The binder, a nanobody, covered a surface of β-strands and adjoining loops on a DUF1934 domain-containing protein from Bacillaceae. Aliphatic and aromatic side chains shared this surface with several acidic ones. All the structures and binding effects described here were predicted by computation, and none was measured.

Target sequence: MAQPLKKSVHVRLKSTICHPNVEKETFDIETTGELTLKGNQSYLVYEEVQDEKIVRTTVKLGGKSALILRSGGVKMRLPFESGELQTGSYDTDYGTLMITTNTTHLHFEDGYFHVEYELLINDEVAGTYTLELIYTEAD

Starting nanobody: EVQLVESGGGLVQPGGSLTLSCAASGFSISRYWLAWYRQAPGKKRELVAYITLHGSEGYMKSVKGRFTISRDNAKNSVYLQMNSLRAEDTAVYYCAAINLHAWTSYWGQGTLVTVSS

In silico complex, binder last:
């Protein structure tokens, strides 16, 4: 069994959230993370500070799908597969909210991840998201 | 220093009305998805109503048509108008502000609503 390859990476995160009739919200964040390559799977882990909480994000890539897990000040699972509605979850100390992702674009390659999706709550669109990650090996 | 403070709870007869208020301080609600949750004795906390950044509203089935959520970004506040109250609406009501980027959240301490004849 081959050992997983781990690398420190610089991460540039661009996220856009769009709502009808409201100015879009854009995030452009630079941080550091760790990339783990294990067989045909890639795991990118990075942290950001939001609402004075450290949020740890894991992006799991492989095959035709992606999965985003968030932990820390939140516990959240976002699955992506192009052309499919997928069920995720948003867990708080106060209860679990089931969410649905409708992935309209999913592309990843070495050093690059791009997803576009609608996020649905109670069968209503809560937002339309674009998330782009560029990650390069750190010296 | 970040706070959400609910008010307006109390004792009310069946068929009555109450307005709950939730005032935020230490941050602006304008970029947050806002929600009301409730927790009845012996039950898990449940989503009652939410309002998006652009004003779209959602409600649990048992309160739809009776409850109205609203937001006032200028007053940094969210409201829940509760009409035609029933005994099963008795609960502690909590407001929440949810960051839709990272889904971190702020929560209030709750306000008690008791519906009793």
């Amino acid at each position: 069994m081959a050992q997983p390859l781990k690398k420190s990476v610089h991460v540039r995160l661009k996220s856009t959230i769009c709502h009808p009739n409201v100015e879009k919200e854009t995030f452009d964040i630079e941080t550091t993370g760790e990339l783990t390559l294990k067989g045909n799977q890639s795991y990118l882990v990075y942290e950001e500070v939001q609402d004075e909480k450290i949020v740890r994000t894991t992006v799991k890539l492989g095959g035709k799908s992606a999965l985003i897990l968030r932990s820390g000040g939140v516990k959240m699972r976002l699955p992506f597969e192009s052309g499919e509605l997928q069920t995720g979850s948003y867990d708080t100390d106060y209860g679990t909210l089931m969410i649905t992702t409708n992935t309209t674009h999913l592309h990843f390659e070495d050093g690059y991840f791009h997803v576009e999706y609608e996020l649905l709550i109670n069968d209503e669109v809560a937002g339309t998201y674009t998330l782009e990650l560029i990650y390069t090996e750190a010296d | 220093e970040v706070q959400l403070v609910e008010s307006g709870g109390g004792l009310v007869q069946p068929g009555g009305s109450l307005t709950l208020s939730c005032a935020a301080s230490g941050f602006s609600i304008s970029r947050y998805w806002l929600a009301w949750y409730r927790q009845a004795p012996g039950k898990k906390r449940e989503l009652v109503a939410y309002i998006t950044l652009h004003g779209s509203e959602g409600y649990m089935k048992s309160v739809k048509g009776r409850f109205t959520i609203s937001r006032d970004n200028a007053k940094n506040s969210v409201y829940l108008q509760m009409n035609s109250l029933r005994a099963e609406d008795t609960a502690v009501y909590y407001c929440a502000a949810i960051n839709l980027h990272a889904w971190t959240s702020y929560w209030g301490q709750g306000t008690l609503v008791t519906v009793s004849s």

Residues are numbered sequentially along each chain, without an antibody numbering scheme. Of the nanobody's three binding loops, CDR3 made the most extensive contact, joined by CDR1, CDR2 and parts of the framework. Each mutant was made from, and compared with, the baseline, meaning the best design up to that point.

## Mutant 1: position 53

Valine in place of Leu53, in CDR2, ranked higher and was carried forward. Leucine had only grazed the target's His19 and Glu25, whereas valine settled against His19. The shorter side chain probably fitted better beside this target loop.

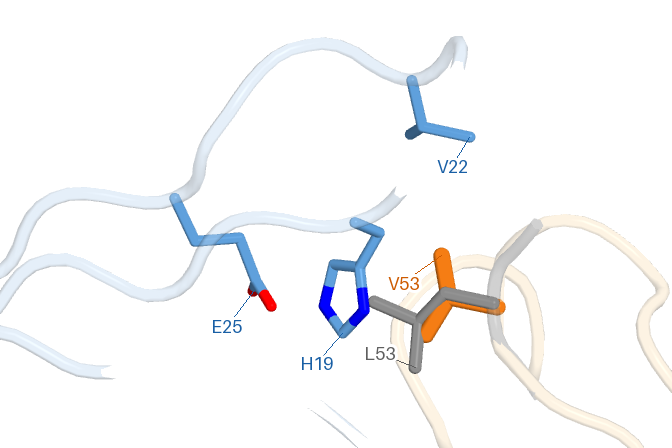
Valine (new side chain, orange) in place of Leu53 (old, gray), with target His19, Val22 and Glu25 in blue. Throughout, dashed lines are the polar contacts of just the one model drawn; the text counts only contacts that most of the models share.

## Mutant 2: position 98

Leucine in place of Ile98, in CDR3, ranked far lower and was dropped. Isoleucine had rested on the target's Tyr90, and the mutant could not be placed reliably on the target. Since the two side chains differ only in branching, shape seemed to matter here.

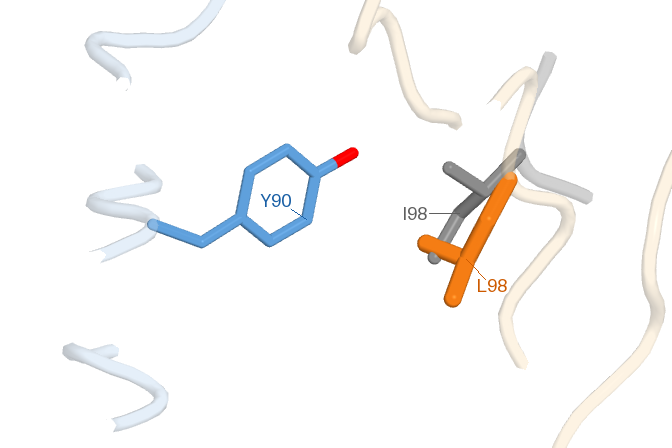
Leucine in place of Ile98, with target Tyr90.

## Mutant 3: position 104

Histidine in place of CDR3's Thr104 was computed to be highly unfavorable, so the baseline stood. Threonine had hydrogen-bonded to target Asp51 and lain against Lys53. No dependable complex emerged with histidine, perhaps because its ring needed more room.

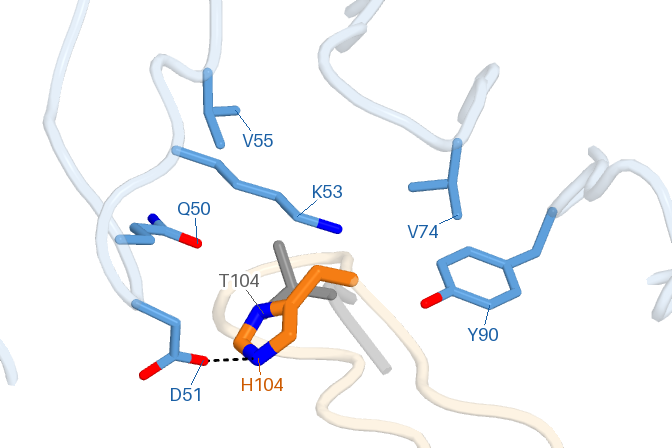
Histidine in place of Thr104, with target residues including Gln50, Asp51 and Lys53.

## Mutant 4: position 105

With methionine in place of Ser105, also in CDR3, the design ranked lower and was set aside. Methionine kept the backbone hydrogen bond to target Lys53 and reached Val74 and Tyr90. However, the binder's Ile98 and Thr104 lost their packing against target Tyr90 and Asp51, respectively, suggesting that the added bulk displaced its neighbors.

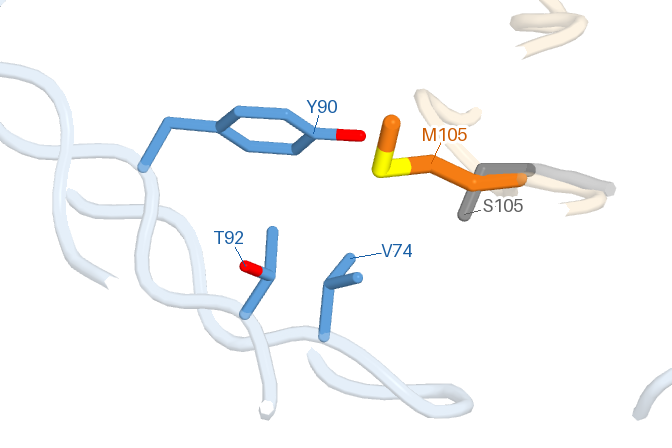
Methionine in place of Ser105, with target Val74, Tyr90 and Thr92.

## Mutant 5: position 103

Serine in place of Trp103 in CDR3 was computed to be unfavorable, and tryptophan stayed. Its large ring had nestled among target Met76, Tyr90 and Leu119. Serine instead met Arg70 and formed backbone hydrogen bonds with Gly73 and Val74, while contacts shifted elsewhere. These apparently could not replace the hydrophobic packing.

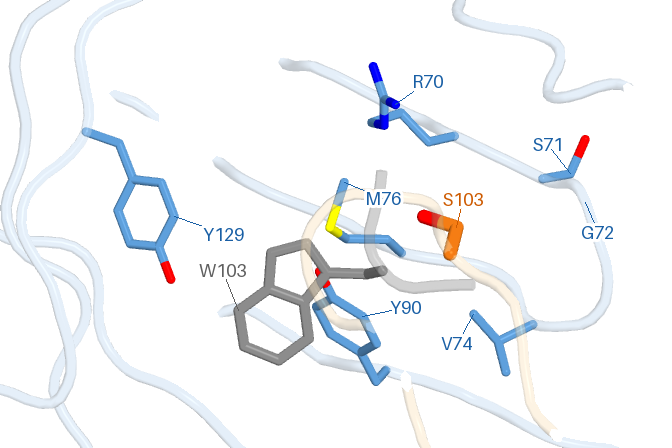
Serine in place of Trp103, with target residues including Arg70, Val74, Met76 and Tyr90.

## Mutant 6: positions 52 and 54

Two CDR2 changes, methionine in place of Thr52 and serine in place of His54, together ranked far higher and entered the baseline. Threonine had hardly reached target Ala126, but methionine lay against both Ala126 and Glu124. Serine kept histidine's contact with target Pro20 and gave up His19 and Val22.

Elsewhere, the binder's Trp33, Tyr37 and Tyr50 gained contacts with target Leu97, Thr96 and Asn122, while its Tyr32 and Asn99 let go of target Asp51. Methionine's longer reach may have helped reseat the nanobody, but neither change was tested alone.

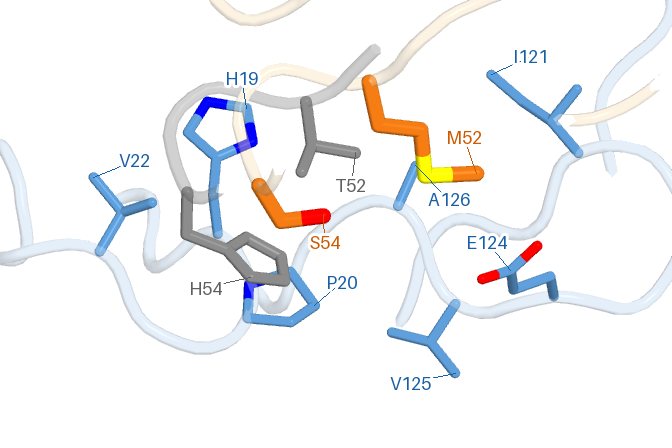
Methionine in place of Thr52 and serine in place of His54, with target residues including Pro20, Glu124 and Ala126.

## Mutant 7: position 56

Isoleucine in place of Ser56, further along CDR2, ranked lower and was not kept. A hydrogen bond to target Glu124 gave way to simple packing, and a hydrocarbon was probably a poorer partner than a hydroxyl for that carboxylate.

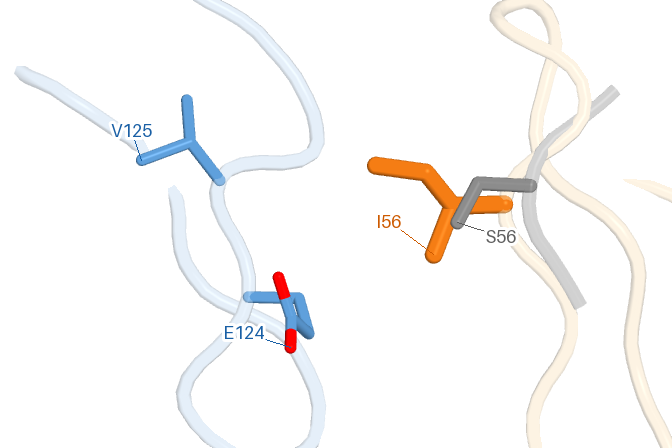
Isoleucine in place of Ser56, with target Glu124 and Val125.

## Mutant 8: position 99

Arginine in place of Asn99, in CDR3, was computed to be strongly unfavorable and was discarded. The mutant had no convincing bound arrangement. Asparagine had held no consistent target contact in this baseline, so the contacts did not explain the result.

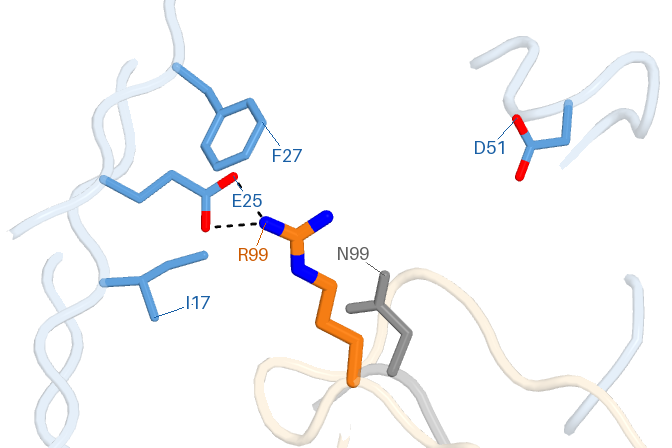
Arginine in place of Asn99, with target Ile17, Glu25, Phe27 and Asp51.

## Mutant 9: positions 50 and 105

Aspartate in place of both Tyr50 in CDR2 and Ser105 in CDR3 ranked far lower, leaving the baseline unchanged. Position 50 traded packing against target Ile121 and Asn122 for a hydrogen bond to Asn122. Ser105 had by now been hydrogen-bonding to target Tyr90, whereas aspartate formed a salt bridge with Lys53. The binder's Trp103 also lost its backbone bond to that tyrosine. Lost packing or added negative charge near an acidic surface could have been responsible, and the two changes could not be separated.

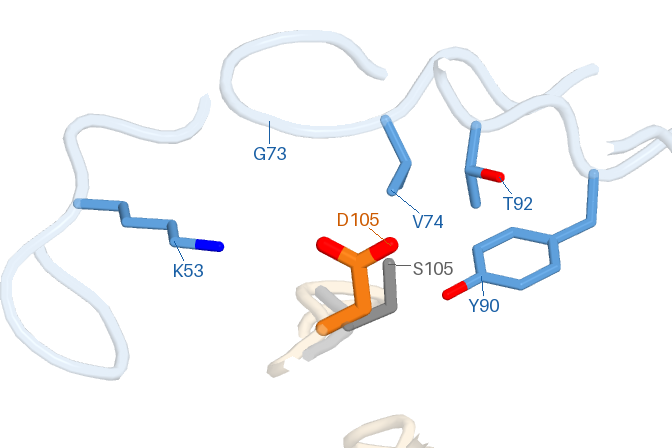
Aspartate in place of Ser105, with target residues including Lys53, Val74 and Tyr90.

## Mutant 10: positions 99 and 105

Serine in place of Asn99, paired with aspartate in place of Ser105, ranked far lower, and neither was retained. No reliable complex was predicted. Removing the serine that had bonded to target Tyr90 may have contributed, but so may the change at position 99.

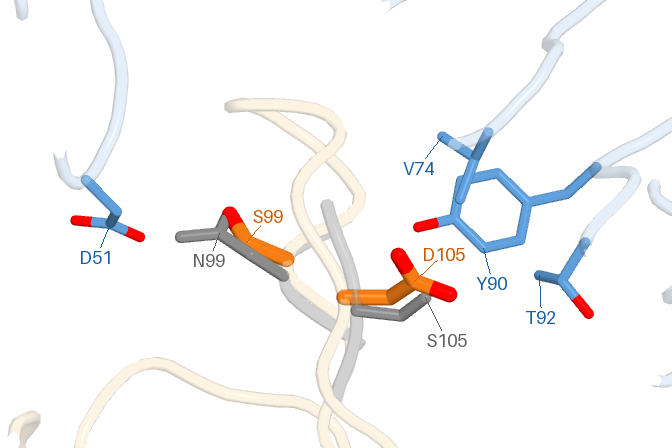
Serine in place of Asn99 and aspartate in place of Ser105, with target Asp51, Val74, Tyr90 and Thr92.

## Mutant 11: position 31

In CDR1, aspartate in place of Arg31 was computed to be very unfavorable, so arginine remained. It had formed a salt bridge with target Glu25, and without it the nanobody's placement became uncertain. Reversing the charge plausibly turned attraction into repulsion.

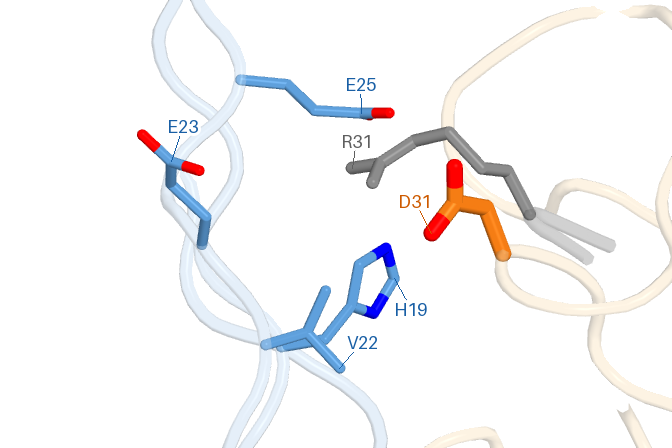
Aspartate in place of Arg31, with target His19, Val22, Glu23 and Glu25.

## Mutant 12: positions 33 and 100

Leucine in place of Trp33 in CDR1, with isoleucine in place of Leu100 in CDR3, ranked far lower and went no further. Tryptophan had pressed against target Leu97 and Ile121, which leucine scarcely reached. Position 100 kept its contact with target His19 and its backbone bond to Tyr129. That pointed toward the missing ring, although the pairing left the cause unproven.

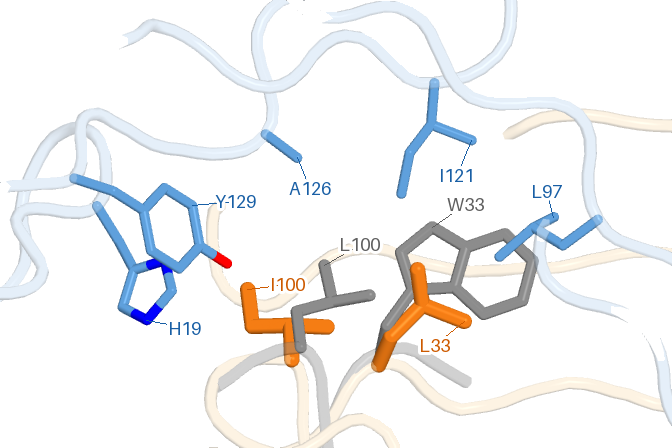
Leucine in place of Trp33 and isoleucine in place of Leu100, with target residues including His19, Leu97, Ile121 and Tyr129.

## Mutant 13: position 101

Leucine in place of His101, in CDR3, was computed to be favorable and joined the baseline. Histidine had touched target Ser15, Ile17 and Phe27, with a hydrogen bond to Ser15. Leucine gave up that bond but extended the packing to Thr16, Glu25 and Thr26, and the binder's Ala102 gained a backbone bond to target Gln50. A nonpolar side chain seemed better suited to the strand surface around Ile17 and Phe27.

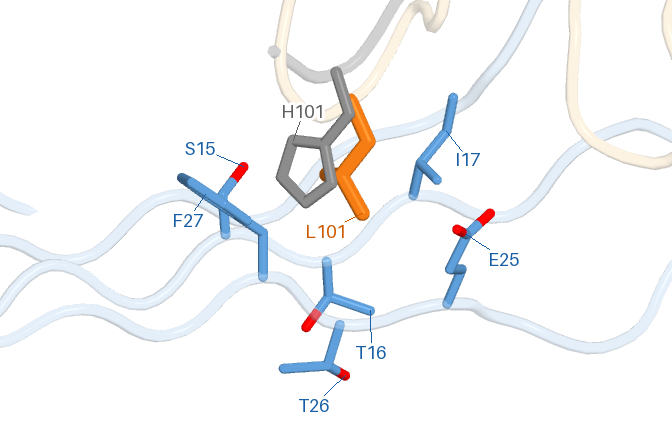
Leucine in place of His101, with target Ser15, Thr16, Ile17, Glu25, Thr26 and Phe27.

## Mutant 14: position 31

Proline in place of Arg31 ranked far lower and was dropped. It only brushed target Glu25 and could form no salt bridge. Because a neutral residue fared badly as well as an acidic one, losing the bridge was a likely shared cause, though proline may also have strained the loop.

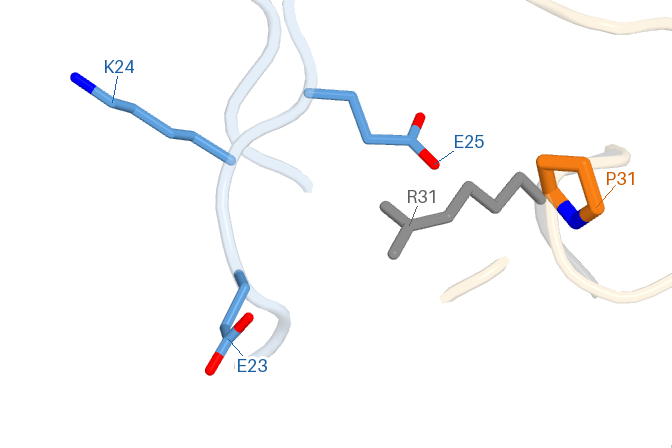
Proline in place of Arg31, with target Glu23, Lys24 and Glu25.

## Mutant 15: position 99

With threonine in place of Asn99, the design ranked far lower, and the baseline held. Asparagine had merely skimmed target Glu25, yet the mutant yielded no trustworthy complex. The contacts again offered no explanation, though asparagine may have supported the shape of CDR3.

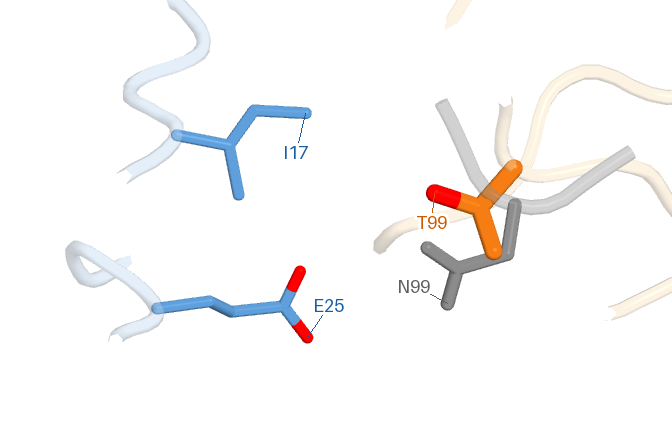
Threonine in place of Asn99, with target Ile17 and Glu25.

## Mutant 16: position 101

Isoleucine in place of Leu101 ranked about level with the baseline, which kept leucine. Both covered the same target residues, Ser15 to Ile17 and Glu25 to Phe27, so this patch appeared to accept either branching pattern.

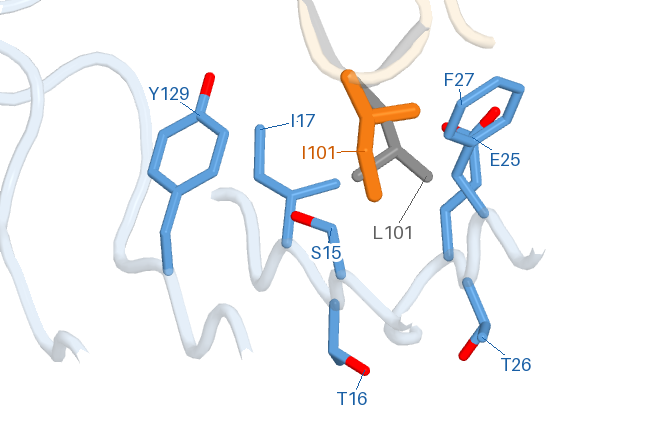
Isoleucine in place of Leu101, with target residues including Ser15, Ile17, Glu25 and Phe27.

## The final design and the target's preferences

The best design overall was mutant 13, which ranked far higher than the start and had a confidently predicted interface. It carried methionine in place of Thr52, valine in place of Leu53, serine in place of His54 and leucine in place of His101.

Final nanobody: EVQLVESGGGLVQPGGSLTLSCAASGFSISRYWLAWYRQAPGKKRELVAYIMVSGSEGYMKSVKGRFTISRDNAKNSVYLQMNSLRAEDTAVYYCAAINLLAWTSYWGQGTLVTVSS

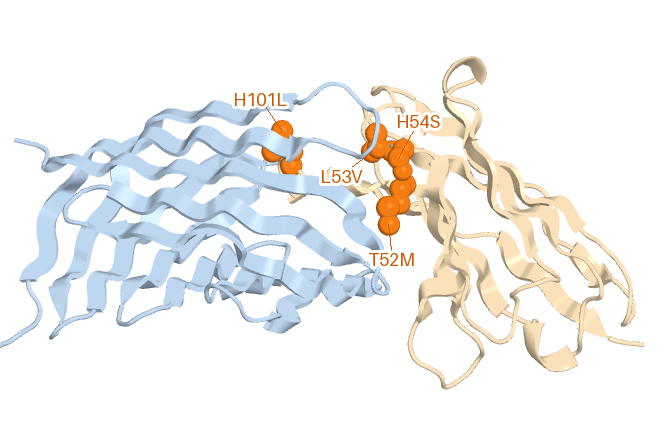
The whole final complex, with the target pale blue, the binder pale orange and the side chains that differ from the start as orange spheres.

The predictions favored well-fitted hydrophobic side chains across the target's strands. In the binder, that meant tryptophan at 103 for target Met76, Tyr90 and Leu119, isoleucine at 98 for Tyr90 and Leu97, and leucine or isoleucine at 101 for Ile17 and Phe27. Aromatic rings at binder positions 33 and 50 probably helped cover target Ile121, although each was changed only as part of a pair. In CDR2, valine was preferred at 53, as was the combination of methionine at 52 and serine at 54.

Around this packing, the predictions favored polar partners: arginine at binder position 31 for target Glu25, serine at 56 for Glu124, and the small hydroxyl-bearing Thr104 and Ser105 beside target Gln50 and Tyr90. They argued against adding bulk at 104 or 105, shrinking the aromatic residues, introducing aspartate at the positions tried, or replacing Asn99, however little it touched the target.